Engineer: A lysine on a helix of the target, an HMG box domain-containing protein, meets several residues of our antibody's CDR-H3 loop.

The target sequence is MNIGQEVQMLQQEVANGPPLFPPPHTNAVELSEKFKRKDTRAKKKIDCHMLLHYFIRNQAQQEYRKCVINKVVRELWKTTTRNNKLAYNNLCNQINSIINQ

The starting Fv is VH: EVQLVESGGGLVQPGGSLRLSCAASYFTFDDYTMNWVRQAPGKGLEWVSWIKSRRGLTYYADSVKGRFTISRDNAKNSLSLQMNSLRDEDTAVYYCAREDELRPYVDFDVWGQGTTVTVSS VL: DIQMTQSPSSVSASVGDRVTITCRASQGIDNLLAWYQQKPGKAPKFLIYAASSLESGVPSRFSGSGSGTDFTLTISSLQPEDFATYYCLQAYDYAWTFGGGTKVEIK

In silico complex, binder last:
């Protein structure tokens, strides 16, 4: 399956799946546990594209290549509203505050 | 400590076969895409293959397609690379590397020490 | 596979110098370009993701730029610990491709 076909498959799954805007999960404490990576010492800072990537991957019914998910993330981010971007930014800031304590 | 340990390297003739192994410890192996990356003596890094954490989707560099097979056994926390039809240009140190699946970018956050494959007549 | 052409292959520089390393992709890869640093006998260290975003803990003297096919890593004021080999990596396609590397050496 080529990249273009896989992108279209994921786009259709996303369109038919639970809404990604506003963020489908808003509990920053629970989300921070997903990003802390208990089996590594490195603490990592996340951004909104990473958070949207995580939500897509978490909802996906199939495994998708990282580059395919990234393409869908960029397309969705480009077309979503300012208020939805703000909601993601606020959630990312809350998560980063927790994981860097 | 999170650890990856490669084994199975050695001296082999052109056209021969070799199987590399990578033992993983102190992390949840099933959660990670695993990679083989090689480095020829005095040369740069070359990505060889990845295998996804679940469902076993794989991909290969053009230079090894049809000759190499990546596999994993999640029950044994092990990664393997079966190398057939070996050529002089396959001479390298072979690293297994853990990829962080939660990041949307390639991030090899843990590497093994490498195992040396020498293909020589 | 997407070819990554990295230049120069080596550069001799002094502490305090500005160093620029480039990568060119054989096709458009958007911003799905990473930079790695490798010192002899050590595993590569992740520096920059998404062409221009610094990984946590990477000094601010490192910066990345570019999109599409042409990408640049810049070290604004070279430090003694920066003498190493640098690699770009494309993560756009199924097969990932390193550039050939740039060795930064003491002049």

Analyst: All structures and binding outcomes here are computed, not measured. Numbering is sequential along each chain; H: and L: mark heavy and light residues, and target residues have no prefix. Each mutant is built on and compared with the template, the best design so far.

Engineer: H:Pro104 in CDR-H3 rests against Met50 and His53, and its backbone hydrogen-bonds to Asn70. Hypothetically, would H:Pro104 to Val make binding worse or better?

Analyst: Worse, the prediction says. No reliable pose emerges, so contacts cannot explain it. Perhaps valine's branching suits this turn poorly.

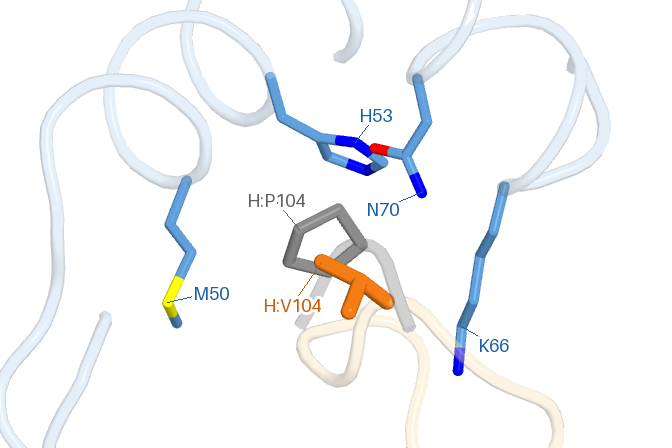
H:Pro104 to Val near Met50, His53 and Asn70, with the old side chain gray, the new orange and target residues blue. Throughout, dashed lines are the polar contacts of just the one model drawn; a bond that most other predictions lack is treated as absent in the text.

Engineer: H:Asp100 has a backbone hydrogen bond to Lys66. Would the antibody bind better or worse after H:Asp100 to Ile?

Analyst: Neither, it is predicted to be similar. The pose shifts and isoleucine meets Arg37. Salt bridges form with Glu63 and Arg37 while one with Asp39 breaks, possibly an even trade.

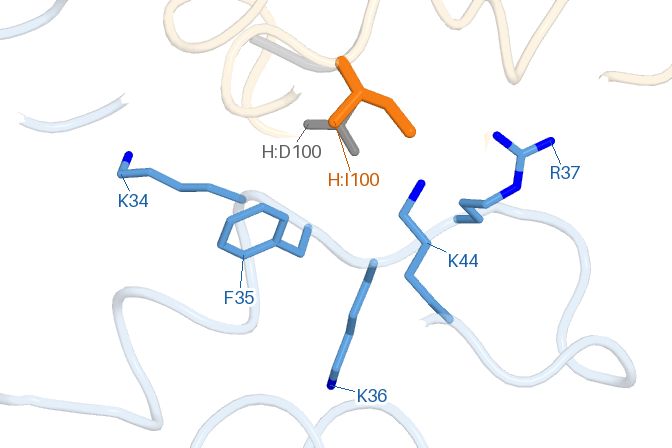
H:Asp100 to Ile near Phe35 and Arg37, with the old binder overlaid on the new pose.

Engineer: L:Ser56 in CDR-L2 grazes Lys43. Tell me whether L:Ser56 to Asp gains or loses affinity.

Analyst: Neither; predicted affinity is about unchanged. Aspartate only skirts Ala42 and Lys43 through Lys45, probably too loosely for its charge to matter.

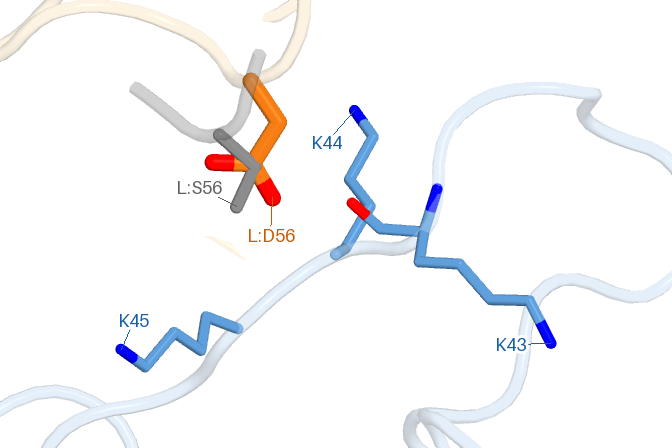
L:Ser56 to Asp beside Lys43, Lys44 and Lys45.

Engineer: H:Arg98 forms a salt bridge with Asp39. Would H:Arg98 to Gln, together with H:Pro104 to Met at the Met50 patch, make binding worse or better?

Analyst: Neither, as modelled. Glutamine gives up the bridge, while methionine lies against His49, Met50, His53 and Asn70. The swaps may offset each other, but neither is isolated.

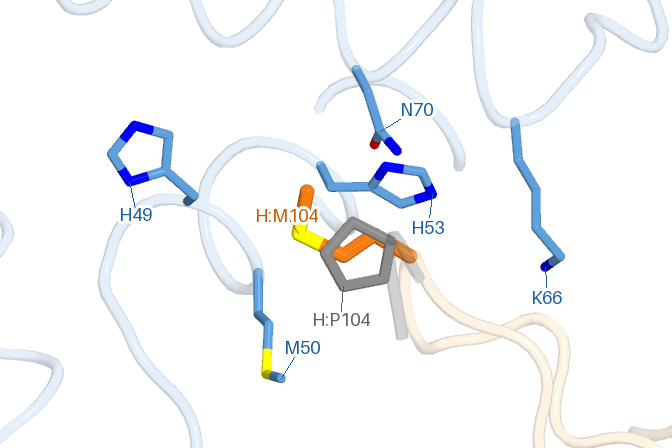
H:Pro104 to Met among His49, Met50, His53 and Asn70.

Engineer: H:Tyr26 in CDR-H1 brushes Asp39, and H:Glu99 forms a salt bridge with Lys66. Is binding better or worse after H:Tyr26 to Arg plus H:Glu99 to Trp?

Analyst: It is expected to be similar. Arginine finds no lasting partner, and tryptophan leans on Lys66. That bridge may be dispensable, though new contacts with Glu63 could mask its loss.

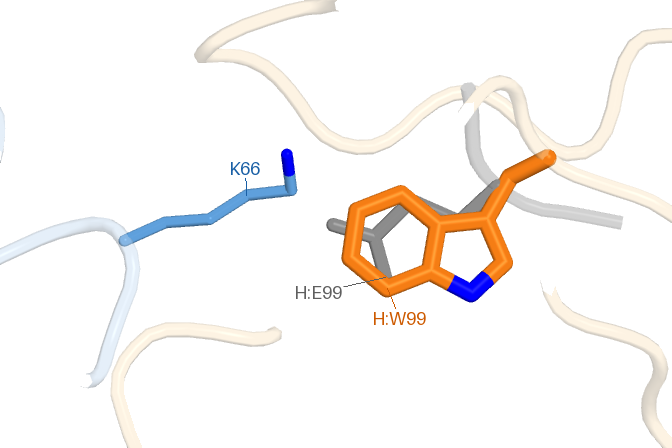
H:Glu99 to Trp beside Lys66.

Engineer: H:Val106 in CDR-H3 just reaches Lys66. Does H:Val106 to Asp gain or lose affinity?

Analyst: It gains predicted affinity and becomes the template. Aspartate makes no steady contact, so the contacts leave this unexplained. A negative charge may simply suit a surface rich in lysine and arginine.

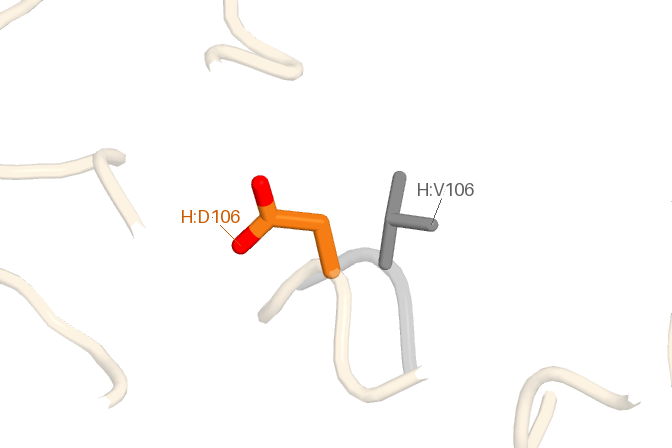
H:Val106 to Asp, with no target residue close enough to draw.

Engineer: L:Asp93 in CDR-L3 now lightly touches Ile3 and Cys67. Would L:Asp93 to Leu make binding worse or better?

Analyst: Neither, by prediction. Leucine settles against Ile3, but the pose shifts and contacts with Arg65, Asp47 and Arg74 go, perhaps cancelling the hydrophobic gain.

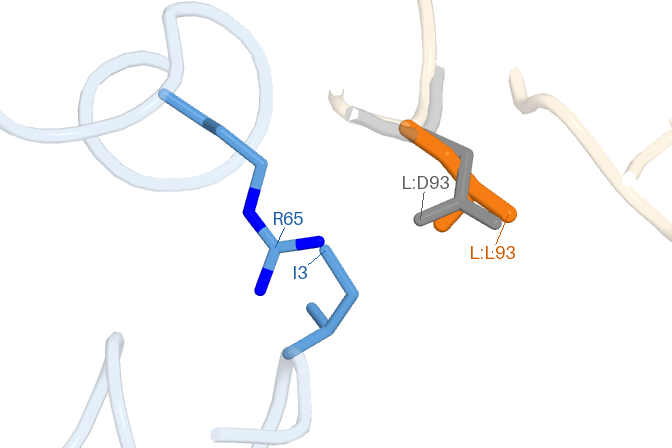
L:Asp93 to Leu near Ile3 and Arg65, with the old binder overlaid on the new pose.

Engineer: H:Glu101 forms a salt bridge with Arg57, and L:Ala91 grazes Cys67. How would it bind after H:Glu101 to Trp with L:Ala91 to Tyr?

Analyst: Far worse, in the prediction. Tryptophan touches Phe35, Tyr54 and Arg57, while tyrosine hardly engages. The pose moves, losing bridges to Arg57 and Lys66 and the H:Pro104 contact with Met50. Lost charge pairing or added bulk at either position could be responsible.

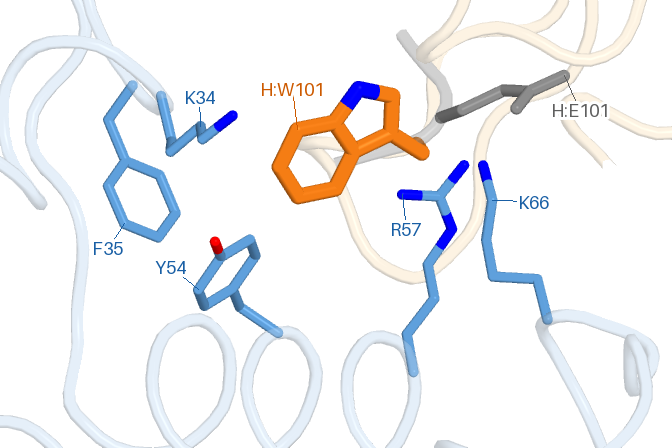
H:Glu101 to Trp near Phe35, Tyr54 and Arg57.

Engineer: L:Tyr94 lies against Asn2, Ile3, Arg65 and Cys67, hydrogen-bonding to Glu6 and the Ile3 backbone. Tell me whether L:Tyr94 to Asn gains or loses affinity.

Analyst: It loses predicted affinity. Asparagine keeps only Arg65, and seems too short to span what the ring and hydroxyl reach.

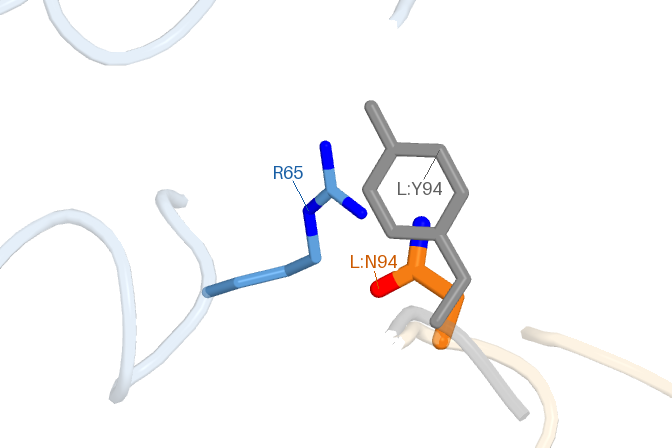
L:Tyr94 to Asn beside Arg65, with the old binder overlaid on the new pose.

Engineer: H:Tyr105 touches Met50 and hydrogen-bonds to Asp47 and, through its backbone, Lys66. L:Leu32 in CDR-L1 rests on Asn70. Would H:Tyr105 to Gly with L:Leu32 to Val make binding worse or better?

Analyst: Worse, as computed. Glycine keeps only the backbone bond, and valine has no steady contact. Lost packing or a floppier loop is plausible, but the two swaps cannot be separated.

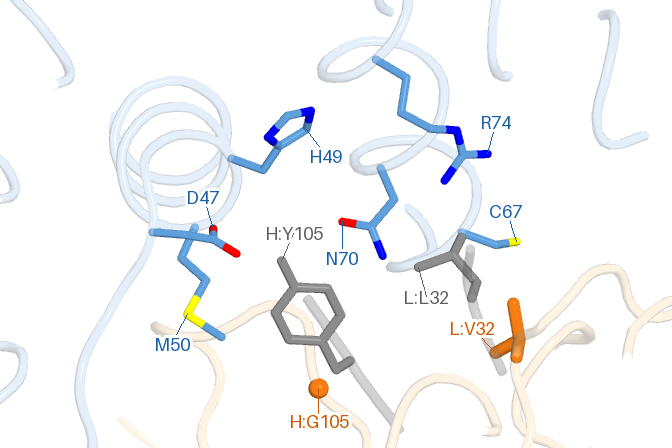
H:Tyr105 to Gly and L:Leu32 to Val near Asp47, Met50 and Asn70.

Engineer: H:Leu57 in CDR-H2 skims Glu63 and Arg65, while H:Leu102 sits against Tyr54. Is binding better or worse after H:Leu57 to Thr and H:Leu102 to Asn?

Analyst: Better, by prediction, and both join the template. In a shifted pose, threonine meets Glu63, and asparagine keeps Tyr54 while hydrogen-bonding to the Lys34 backbone. H:Arg55 also gains a bridge to Glu63. Polar side chains may suit these charged surroundings, though neither swap earns sole credit.

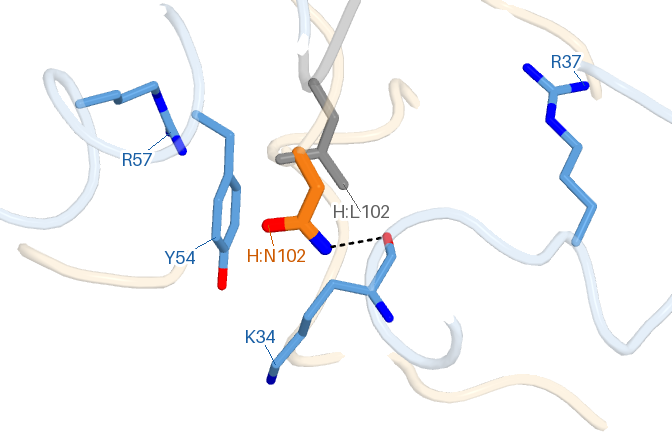
H:Leu102 to Asn near Lys34, Tyr54 and Arg57.

Engineer: L:Asp30 in CDR-L1 makes glancing contact with Cys67 and Arg74. Does L:Asp30 to Arg gain or lose affinity?

Analyst: Neither; computed affinity stays similar. The new arginine lies against Arg74, where repulsion may cancel the packing. Heavy-chain bonds are both gained and lost.

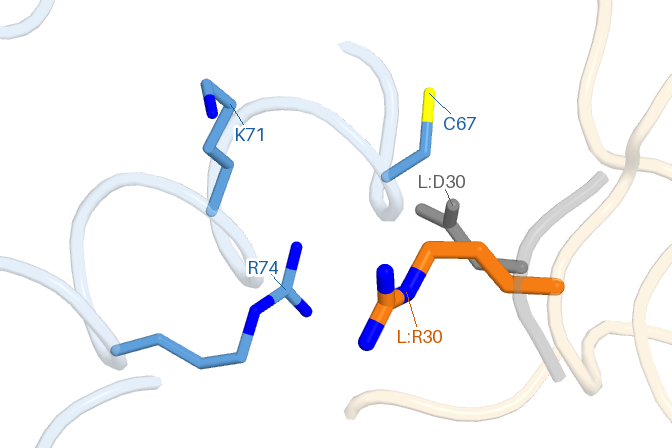
L:Asp30 to Arg near Cys67, Lys71 and Arg74.

Engineer: H:Glu99 still has its salt bridge with Lys66. Hypothetically, would H:Glu99 to Ala make binding worse or better?

Analyst: Far better, as predicted, so this becomes the template. Alanine has no steady contact, but the backbones of H:Asp100 and H:Arg103 gain hydrogen bonds to Lys66. A small residue may let the loop close around that lysine, as the earlier tryptophan perhaps cannot. H:Asp106, absent from that mutant, may also make the glutamate's charge redundant.

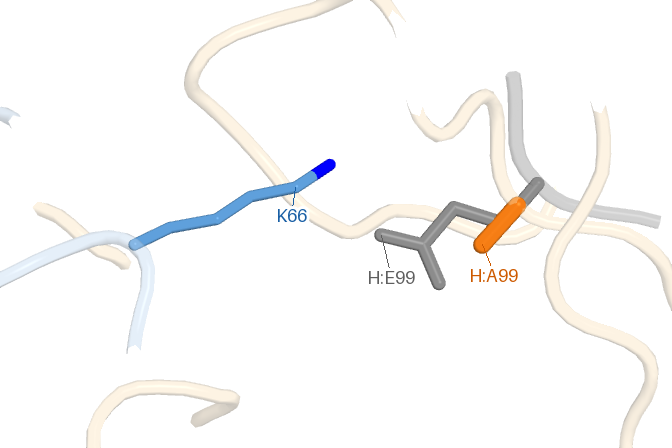
H:Glu99 to Ala beside Lys66.

Engineer: H:Tyr105 touches Met50 and bonds to Lys66 through its backbone; H:Val110 has no lasting target contact. Would it bind better or worse after H:Tyr105 to Ile with H:Val110 to Trp?

Analyst: Neither, it is expected to be similar. Isoleucine only grazes Lys66, and tryptophan finds no partner. The tyrosine ring therefore seems replaceable, at least in this pairing.

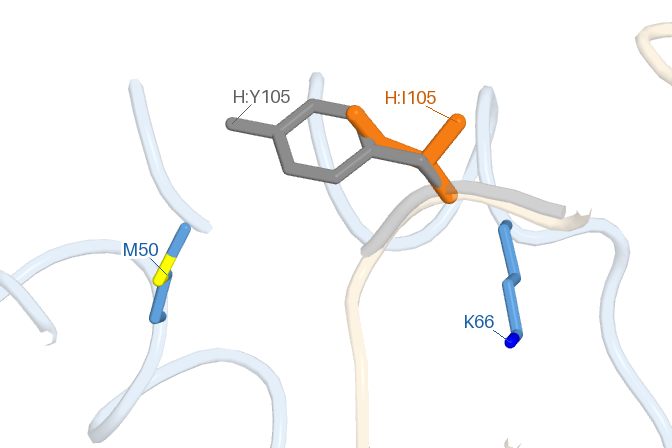
H:Tyr105 to Ile near Met50 and Lys66.

Engineer: H:Asn102 touches Lys34 and Tyr54 and hydrogen-bonds to Arg57. Tell me whether H:Asn102 to Asp gains or loses affinity.

Analyst: It loses predicted affinity. Aspartate keeps Tyr54 and forms a salt bridge with Arg57, but leaves Lys34. Meanwhile Glu63 parts from H:Thr57 and ends up near H:Glu101. Crowded negative charges may outweigh the new bridge.

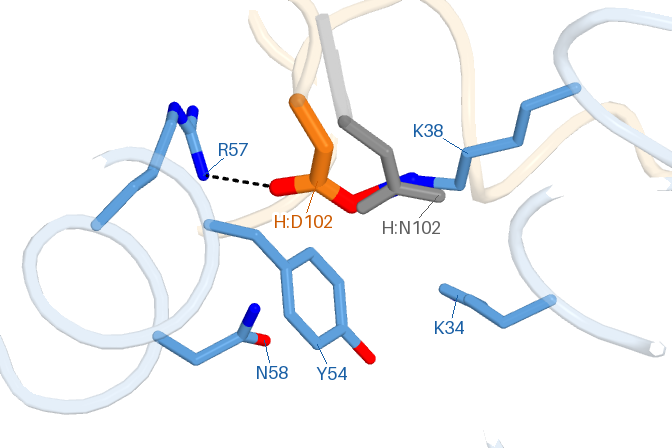
H:Asn102 to Asp near Lys34, Tyr54 and Arg57.

Engineer: Which design comes out best overall?

Analyst: The one carrying H:Val106 to Asp, H:Leu57 to Thr, H:Leu102 to Asn and H:Glu99 to Ala. It is predicted to bind far better than the start, with a confidently modelled interface.

Its sequence is VH: EVQLVESGGGLVQPGGSLRLSCAASYFTFDDYTMNWVRQAPGKGLEWVSWIKSRRGTTYYADSVKGRFTISRDNAKNSLSLQMNSLRDEDTAVYYCARADENRPYDDFDVWGQGTTVTVSS VL: DIQMTQSPSSVSASVGDRVTITCRASQGIDNLLAWYQQKPGKAPKFLIYAASSLESGVPSRFSGSGSGTDFTLTISSLQPEDFATYYCLQAYDYAWTFGGGTKVEIK

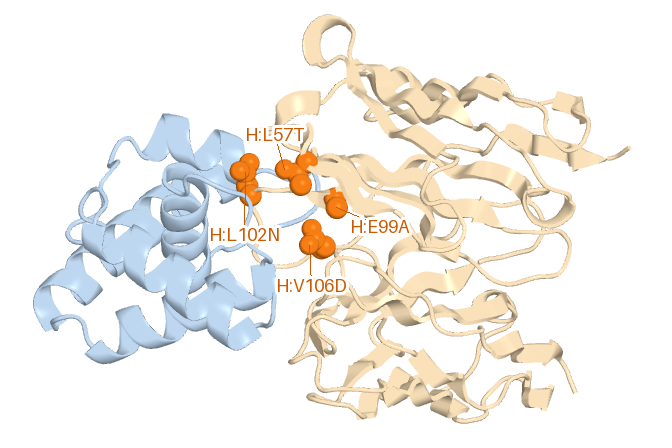
The final complex, with the target pale blue, the binder pale orange and side chains that differ from the start as orange spheres.

Engineer: So what does this target want from a binder?

Analyst: The predictions favor a CDR-H3 that holds Lys66 through the backbones of H:100, H:103 and H:105, with a small residue at H:99 and an aspartate at H:106, which pairs with that lysine in the best design. They support keeping H:Pro104 against Met50 and His53, H:Glu101 facing Arg57, and the long aromatic L:Tyr94 reaching Glu6 and Arg65. Neutral polar residues at H:57 and H:102 are favored as a pair.

They disfavor valine at H:104, aspartate at H:102 and asparagine at L:94, as well as enlarging H:101 and L:91 together or trimming H:105 and L:32 together. Charge swaps at L:30, L:56 and L:93 make little predicted difference, so even on this basic surface, an acid's value seems to depend on where it sits.